User: The target is an antitoxin Xre-like helix-turn-helix domain-containing protein from Gammaproteobacteria.

Target sequence: MYNQDVTARRGIAQLALKGFFNMASRWQLTRPEAMTLLGLTATSTYANWKNGKTGTIPRDTLERISYLLNIDDSLRAYLPTDTAIIQRLRHPQTPHEKSTSFIERMLQGNVIDIYLVQQELLQHGEQARKQAG

Starting nanobody, numbered sequentially: QVQLVESGGGLVQPGGSLRLSCAASGFISPNYSDNWVRQPPGKGLEWVSGISPRDDTTTYADSVEGRFTIIRDNDKKMVYLQMTSLKTEDTAVYYCARYTIFTRDLKPDHEGQGTQVTVSS

In silico complex, binder last:
Amino acid sequence: MYNQDVTARRGIAQLALKGFFNMASRWQLTRPEAMTLLGLTATSTYANWKNGKTGTIPRDTLERISYLLNIDDSLRAYLPTDTAIIQRLRHPQTPHEKSTSFIERMLQGNVIDIYLVQQELLQHGEQARKQAG
Amino acid sequence: QVQLVESGGGLVQPGGSLRLSCAASGFISPNYSDNWVRQPPGKGLEWVSGISPRDDTTTYADSVEGRFTIIRDNDKKMVYLQMTSLKTEDTAVYYCARYTIFTRDLKPDHEGQGTQVTVSS
Repeated sequence: MYNQDVTARRGIAQLALKGFFNMASRWQLTRPEAMTLLGLTATSTYANWKNGKTGTIPRDTLERISYLLNIDDSLRAYLPTDTAIIQRLRHPQTPHEKSTSFIERMLQGNVIDIYLVQQELLQHGEQARKQAG
Repeated sequence: QVQLVESGGGLVQPGGSLRLSCAASGFISPNYSDNWVRQPPGKGLEWVSGISPRDDTTTYADSVEGRFTIIRDNDKKMVYLQMTSLKTEDTAVYYCARYTIFTRDLKPDHEGQGTQVTVSS
């Protein structure tokens, strides 16, 4: 019986989820926040995934994790501490309009919301690396 | 450009140990994992183990968990697979490979040329 595609996808998906939970700890996400970013509504599924009991992982979830890990990487390019990263994520971006923080934008719950934050912060991270070099 | 070169394969008796090495260079991002995959004689590819580039998170196939350890050395740009308690079923060509999280078709974004491991008495 041929199962190579399934085992590779499962192994890679488990690696992605572990990376997400490590990031969620560093960002100090609450459980509702982490569930929203993963696109989950069921606390039992969340608990299973956090404990490594991960059945089939939706592609939507893997896409979300990919963008979130890129966001984390972009922030670390120019912010030296987890505290600074948390502050950057949670503070409103402008004081003169009805602005939202990056985390509030992502917590609207759609994959596109995370993607758009990723794109904005990717540009910031690339500029920081060019300035350093 | 990413370059992957495997080494360390050979002939070993059942119960023995062997350490595979993968020289990895080029750009590393949080969306690439470093992985070992293997191809047993006359069979397709089988994923063995993976490690995250940033936080050393590791995963293993059920068939090797507890016997194999994936290790990354960022200073030397090396990824290793420490194999112990080897079985004849571990006989395969072993490849190191980079996968994105979104890999759909089990084709790695980058892979090496492979190293043969033969477990036989």

Advisor: All structures and outcomes here come from predictions rather than measurements.

User: In the first trial, is the binder mutation P30->E favourable or unfavourable for binding?

Advisor: Unfavourable, by prediction. Proline rests against target D73, whereas the glutamate variant cannot be placed reliably. Repulsion from D73 is possible, but remains a guess.

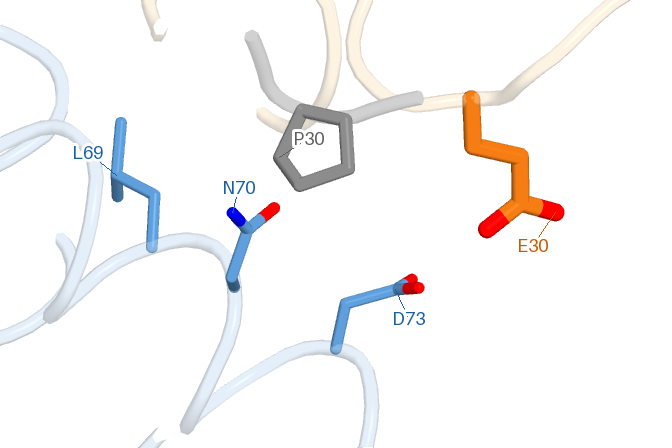
P30->E overlaid on the earlier pose near target L69, N70 and D73, with the old side chain gray, the new one orange and target residues blue. These views use one predicted model apiece and draw its polar contacts as dashes; the text follows the consensus of the predictions, so the two can differ.

User: Following D105->E, how does the binder compare with the working design?

Advisor: It is predicted to bind comparably, so D105 stays. Aspartate has no steady contact, and glutamate only grazes target R59. Contacts appear elsewhere, including a backbone hydrogen bond from binder T103 to target R59, without evident benefit.

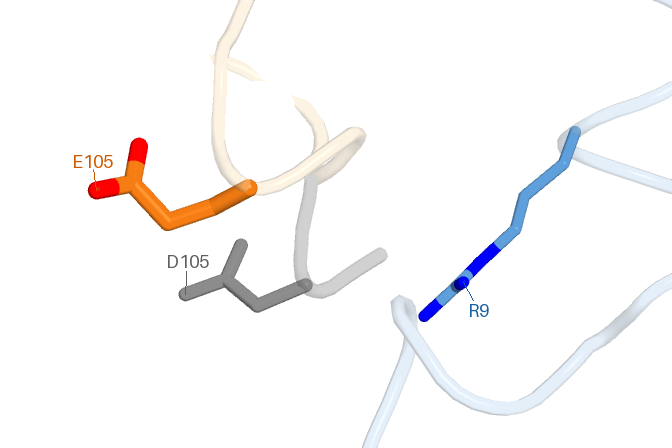
D105->E beside target R9.

User: Does F102->L retain, exceed or fall short of the working design's binding?

Advisor: It exceeds it in the predictions, and is carried forward. Phenylalanine lies against target L62, E63 and S66. Leucine keeps L62 and E63 and reaches target R59, adding a backbone hydrogen bond. The smaller hydrophobic group may let the loop settle better against the helix.

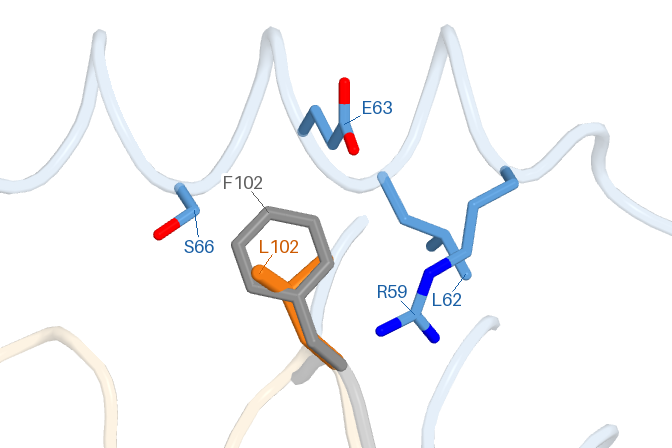
F102->L among target R59, L62, E63 and S66.

User: Does I101->V improve affinity?

Advisor: No, predicted affinity drops. Isoleucine touches target A16, L62 and S66. Valine, a carbon shorter, loses L62, and binder P30 leaves target L69. Valine probably underfills this largely nonpolar patch.

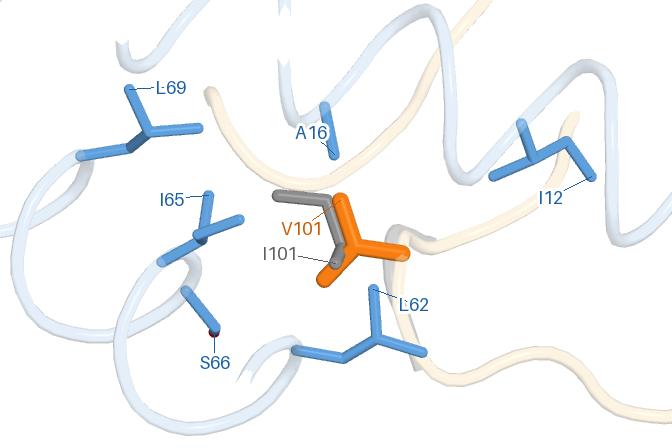
I101->V with target residues including A16, L62 and S66.

User: Does R104->A leave binding better or worse?

Advisor: Neither; modelled binding looks about equal, so R104 stays. Arginine leans on target R59 despite their like charges, while alanine touches target R9. Any relief from repulsion may be offset by lost packing, since binder L102 also stops resting against R59.

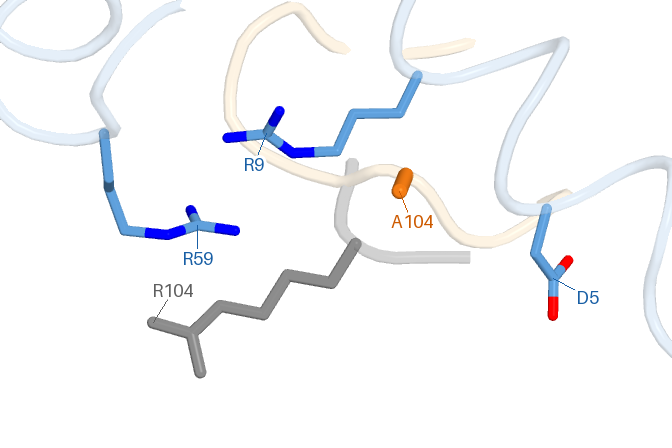
R104->A near target D5, R9 and R59.

User: Is T100->H favourable or unfavourable?

Advisor: Favourable, by prediction, and it joins the working design. Threonine only brushes target I12, and histidine brushes both I12 and S66. Such faint contacts do not explain the gain.

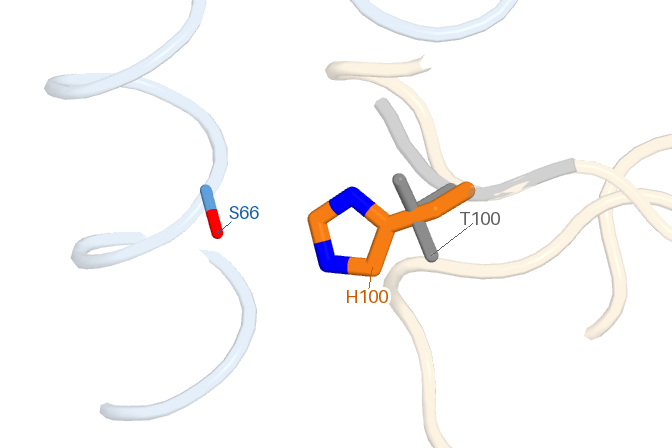
T100->H beside target S66.

User: Following T57->D, how does the binder compare?

Advisor: It is predicted to bind far better, and the mutation is kept. Both residues lie against target K18 and hydrogen-bond to target N22, though aspartate gives up target L15. Its negative charge plausibly suits the neighbouring lysine, although no salt bridge is modelled there. Elsewhere, binder T103 gains a backbone hydrogen bond to target R9, while binder R54 loses a salt bridge to target D72.

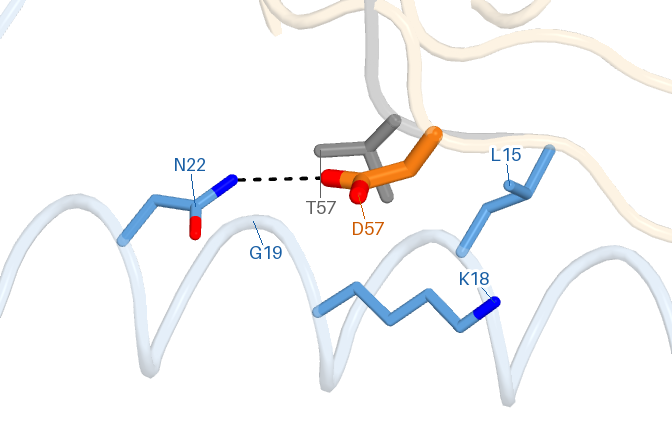
T57->D with target L15, K18, G19 and N22.

User: Does N31->T retain, exceed or fall short of that binding?

Advisor: It is expected to retain it, and N31 stays. Asparagine hydrogen-bonds to target S66 and N70, while threonine simply sits against S66. Those bonds apparently add little, perhaps because they only replace bonds to water.

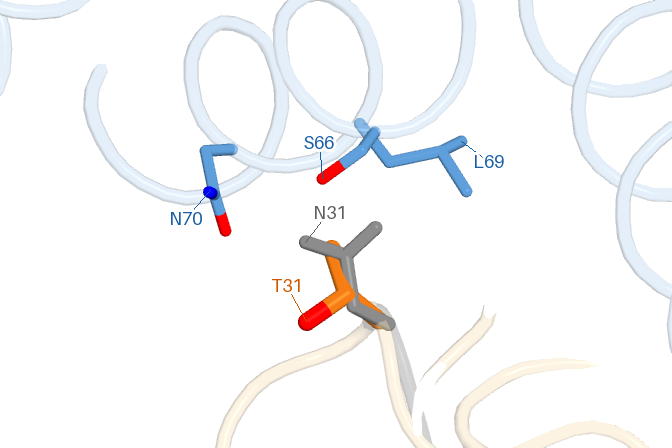
N31->T near target S66, L69 and N70.

User: Does I101->S improve affinity?

Advisor: No, computed affinity drops sharply. Isoleucine's packing against target A16 and L62 gives way to a glancing contact with target S66. The binder shifts, and its N31 loses hold of S66. As with valine, this suggests the position needs hydrophobic bulk.

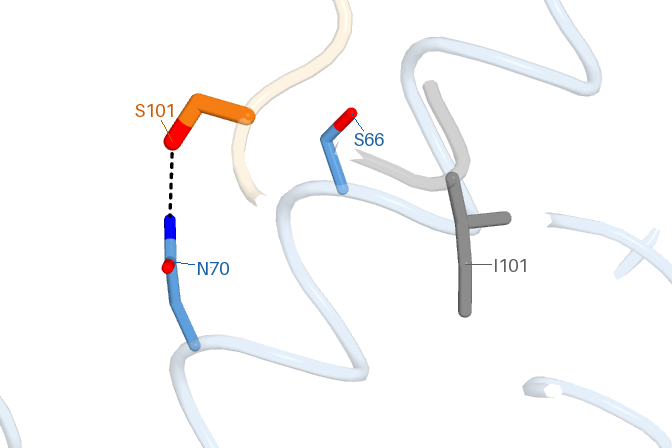
I101->S near target S66 and N70, with the old binder overlaid on the new pose.

User: Does H100->V leave binding better or worse?

Advisor: Far worse, by prediction. Histidine's light contacts with target I12 and S66 vanish. Binder L102 also loses its packing and backbone hydrogen bond with target R59, and binder R104 its backbone bond to target R9. Histidine may therefore help by supporting the loop's shape.

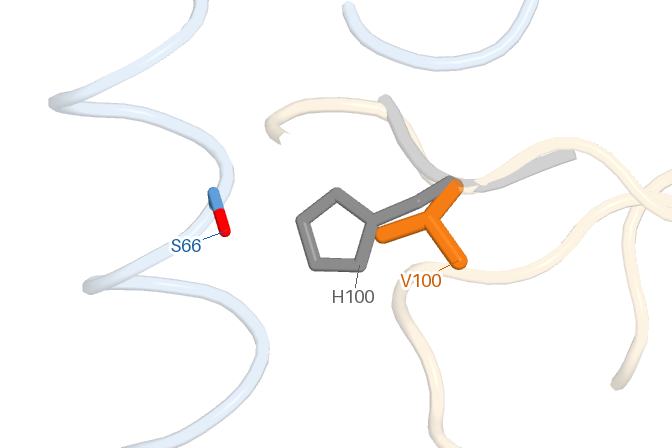
H100->V beside target S66.

User: Is H100->Y favourable or unfavourable?

Advisor: Unfavourable in the predictions. Tyrosine hydrogen-bonds to target S66, which histidine only skims, but the surrounding packing changes. Binder I101 trades target L62 for I65 and S66, while binder L102 and L106 lose target S66 and D5, respectively. The larger ring may disturb more than its bond repays.

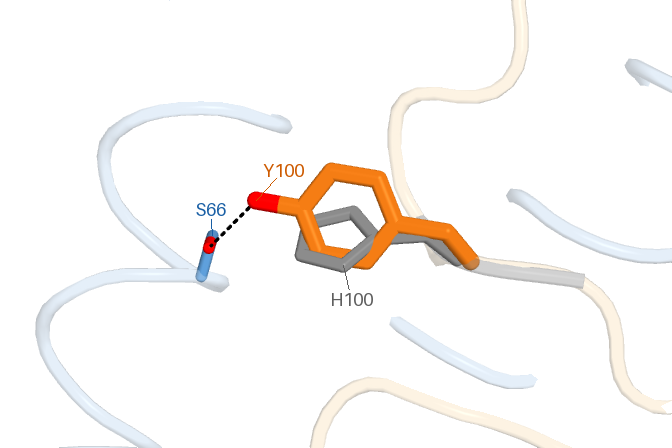
H100->Y beside target S66.

User: Following G50->Q, how does the binder compare with the working design?

Advisor: It is predicted to bind far worse. Glycine scarcely reaches target L15, whereas glutamine presses against it and the pose shifts. Despite new contacts elsewhere, binder E46 loses target Q4, and binder W47 loses target T7 and G11. There seems to be too little room for a long side chain.

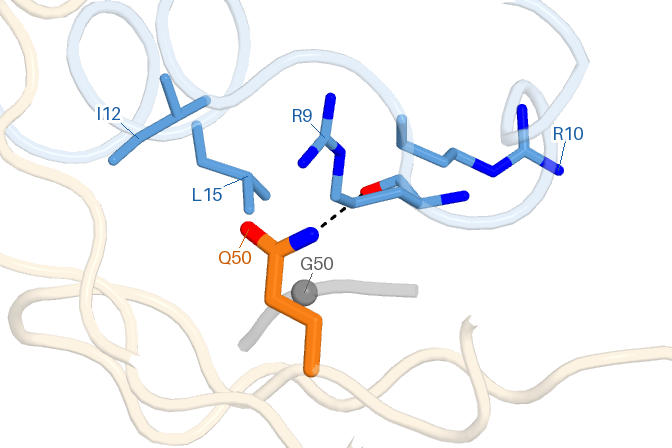
G50->Q with target R9, R10, I12 and L15.

User: Does L102->N retain, exceed or fall short of the working design's binding?

Advisor: It is expected to fall short. Leucine now spans target R59, L62, E63 and S66, with a backbone hydrogen bond to R59. Asparagine keeps only L62. The two are similar in size, so leucine's nonpolar character probably matters.

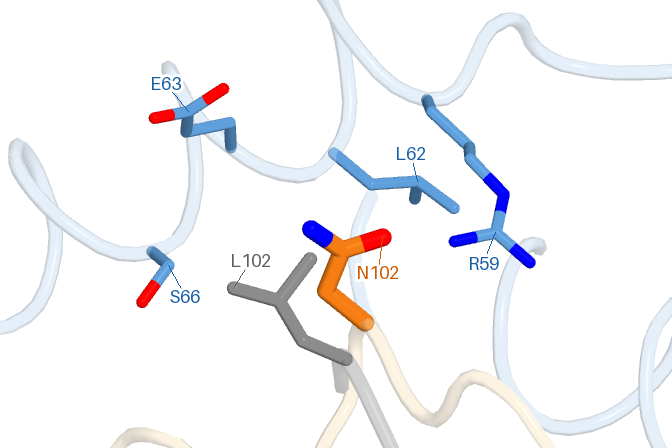
L102->N among target R59, L62, E63 and S66.

User: Does D57->V improve affinity?

Advisor: No, predicted affinity drops. Valine keeps target K18 and adds L15, but the hydrogen bonds from binder positions 57 and 55 to target N22 disappear. With both threonine and valine trailing aspartate, negative charge looks useful here.

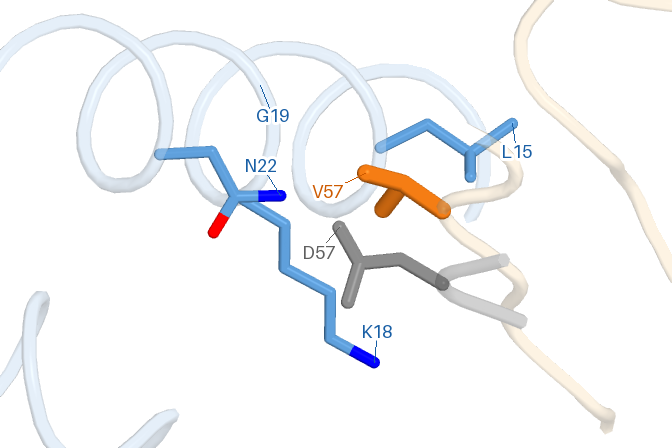
D57->V with target L15, K18, G19 and N22.

User: Does S52->Y leave binding better or worse?

Advisor: Worse, as modelled. Serine just grazes target L15, while tyrosine reaches target G19 and L69. Binder T103 loses its backbone hydrogen bond to target R9, so accommodating the ring may carry a cost elsewhere.

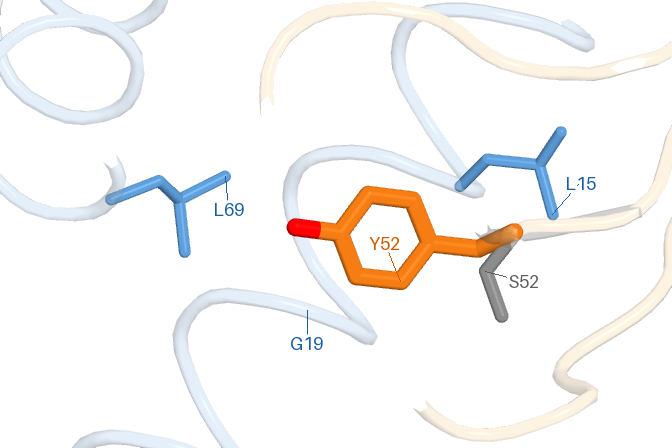
S52->Y near target L15, G19 and L69.

User: Which design ranks best overall?

Advisor: The one carrying F102->L+T100->H+T57->D. It is predicted to bind far better than the start, and its interface is modelled with confidence.

Its sequence: QVQLVESGGGLVQPGGSLRLSCAASGFISPNYSDNWVRQPPGKGLEWVSGISPRDDDTTYADSVEGRFTIIRDNDKKMVYLQMTSLKTEDTAVYYCARYHILTRDLKPDHEGQGTQVTVSS

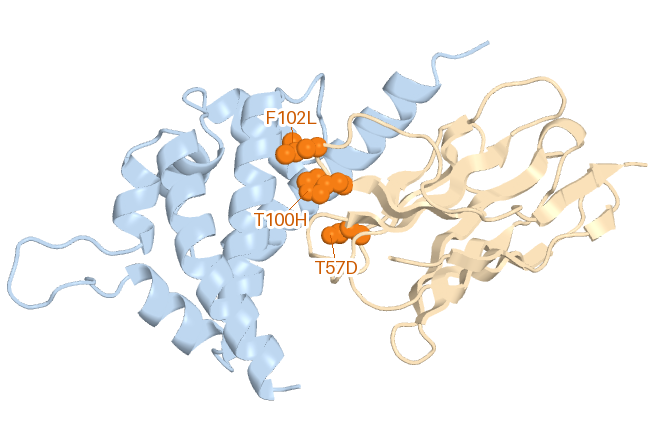
The whole final complex, with the target pale blue, the binder pale orange and the side chains that differ from the start as orange spheres.

User: What does this target want from a binder?

Advisor: The predictions favour well-fitted aliphatic side chains against its helices: binder I101 on target A16 and L62, and binder L102 across target R59, L62, E63 and S66. They favour aspartate at binder position 57, beside target K18 and N22, and histidine at binder position 100, possibly for loop shape.

The modelled interface also includes binder W47 against target T7, A8 and G11, and salt bridges from binder R54 and D55 to target D73 and R26, respectively, though no trial mutates these. Binder positions 31, 104 and 105 tolerate the substitutions tried.

On the binder, the predictions disfavour smaller or polar residues at 101, phenylalanine or asparagine at 102, valine or tyrosine at 100, loss of charge at 57, glutamate at 30, and added bulk at 50 or 52.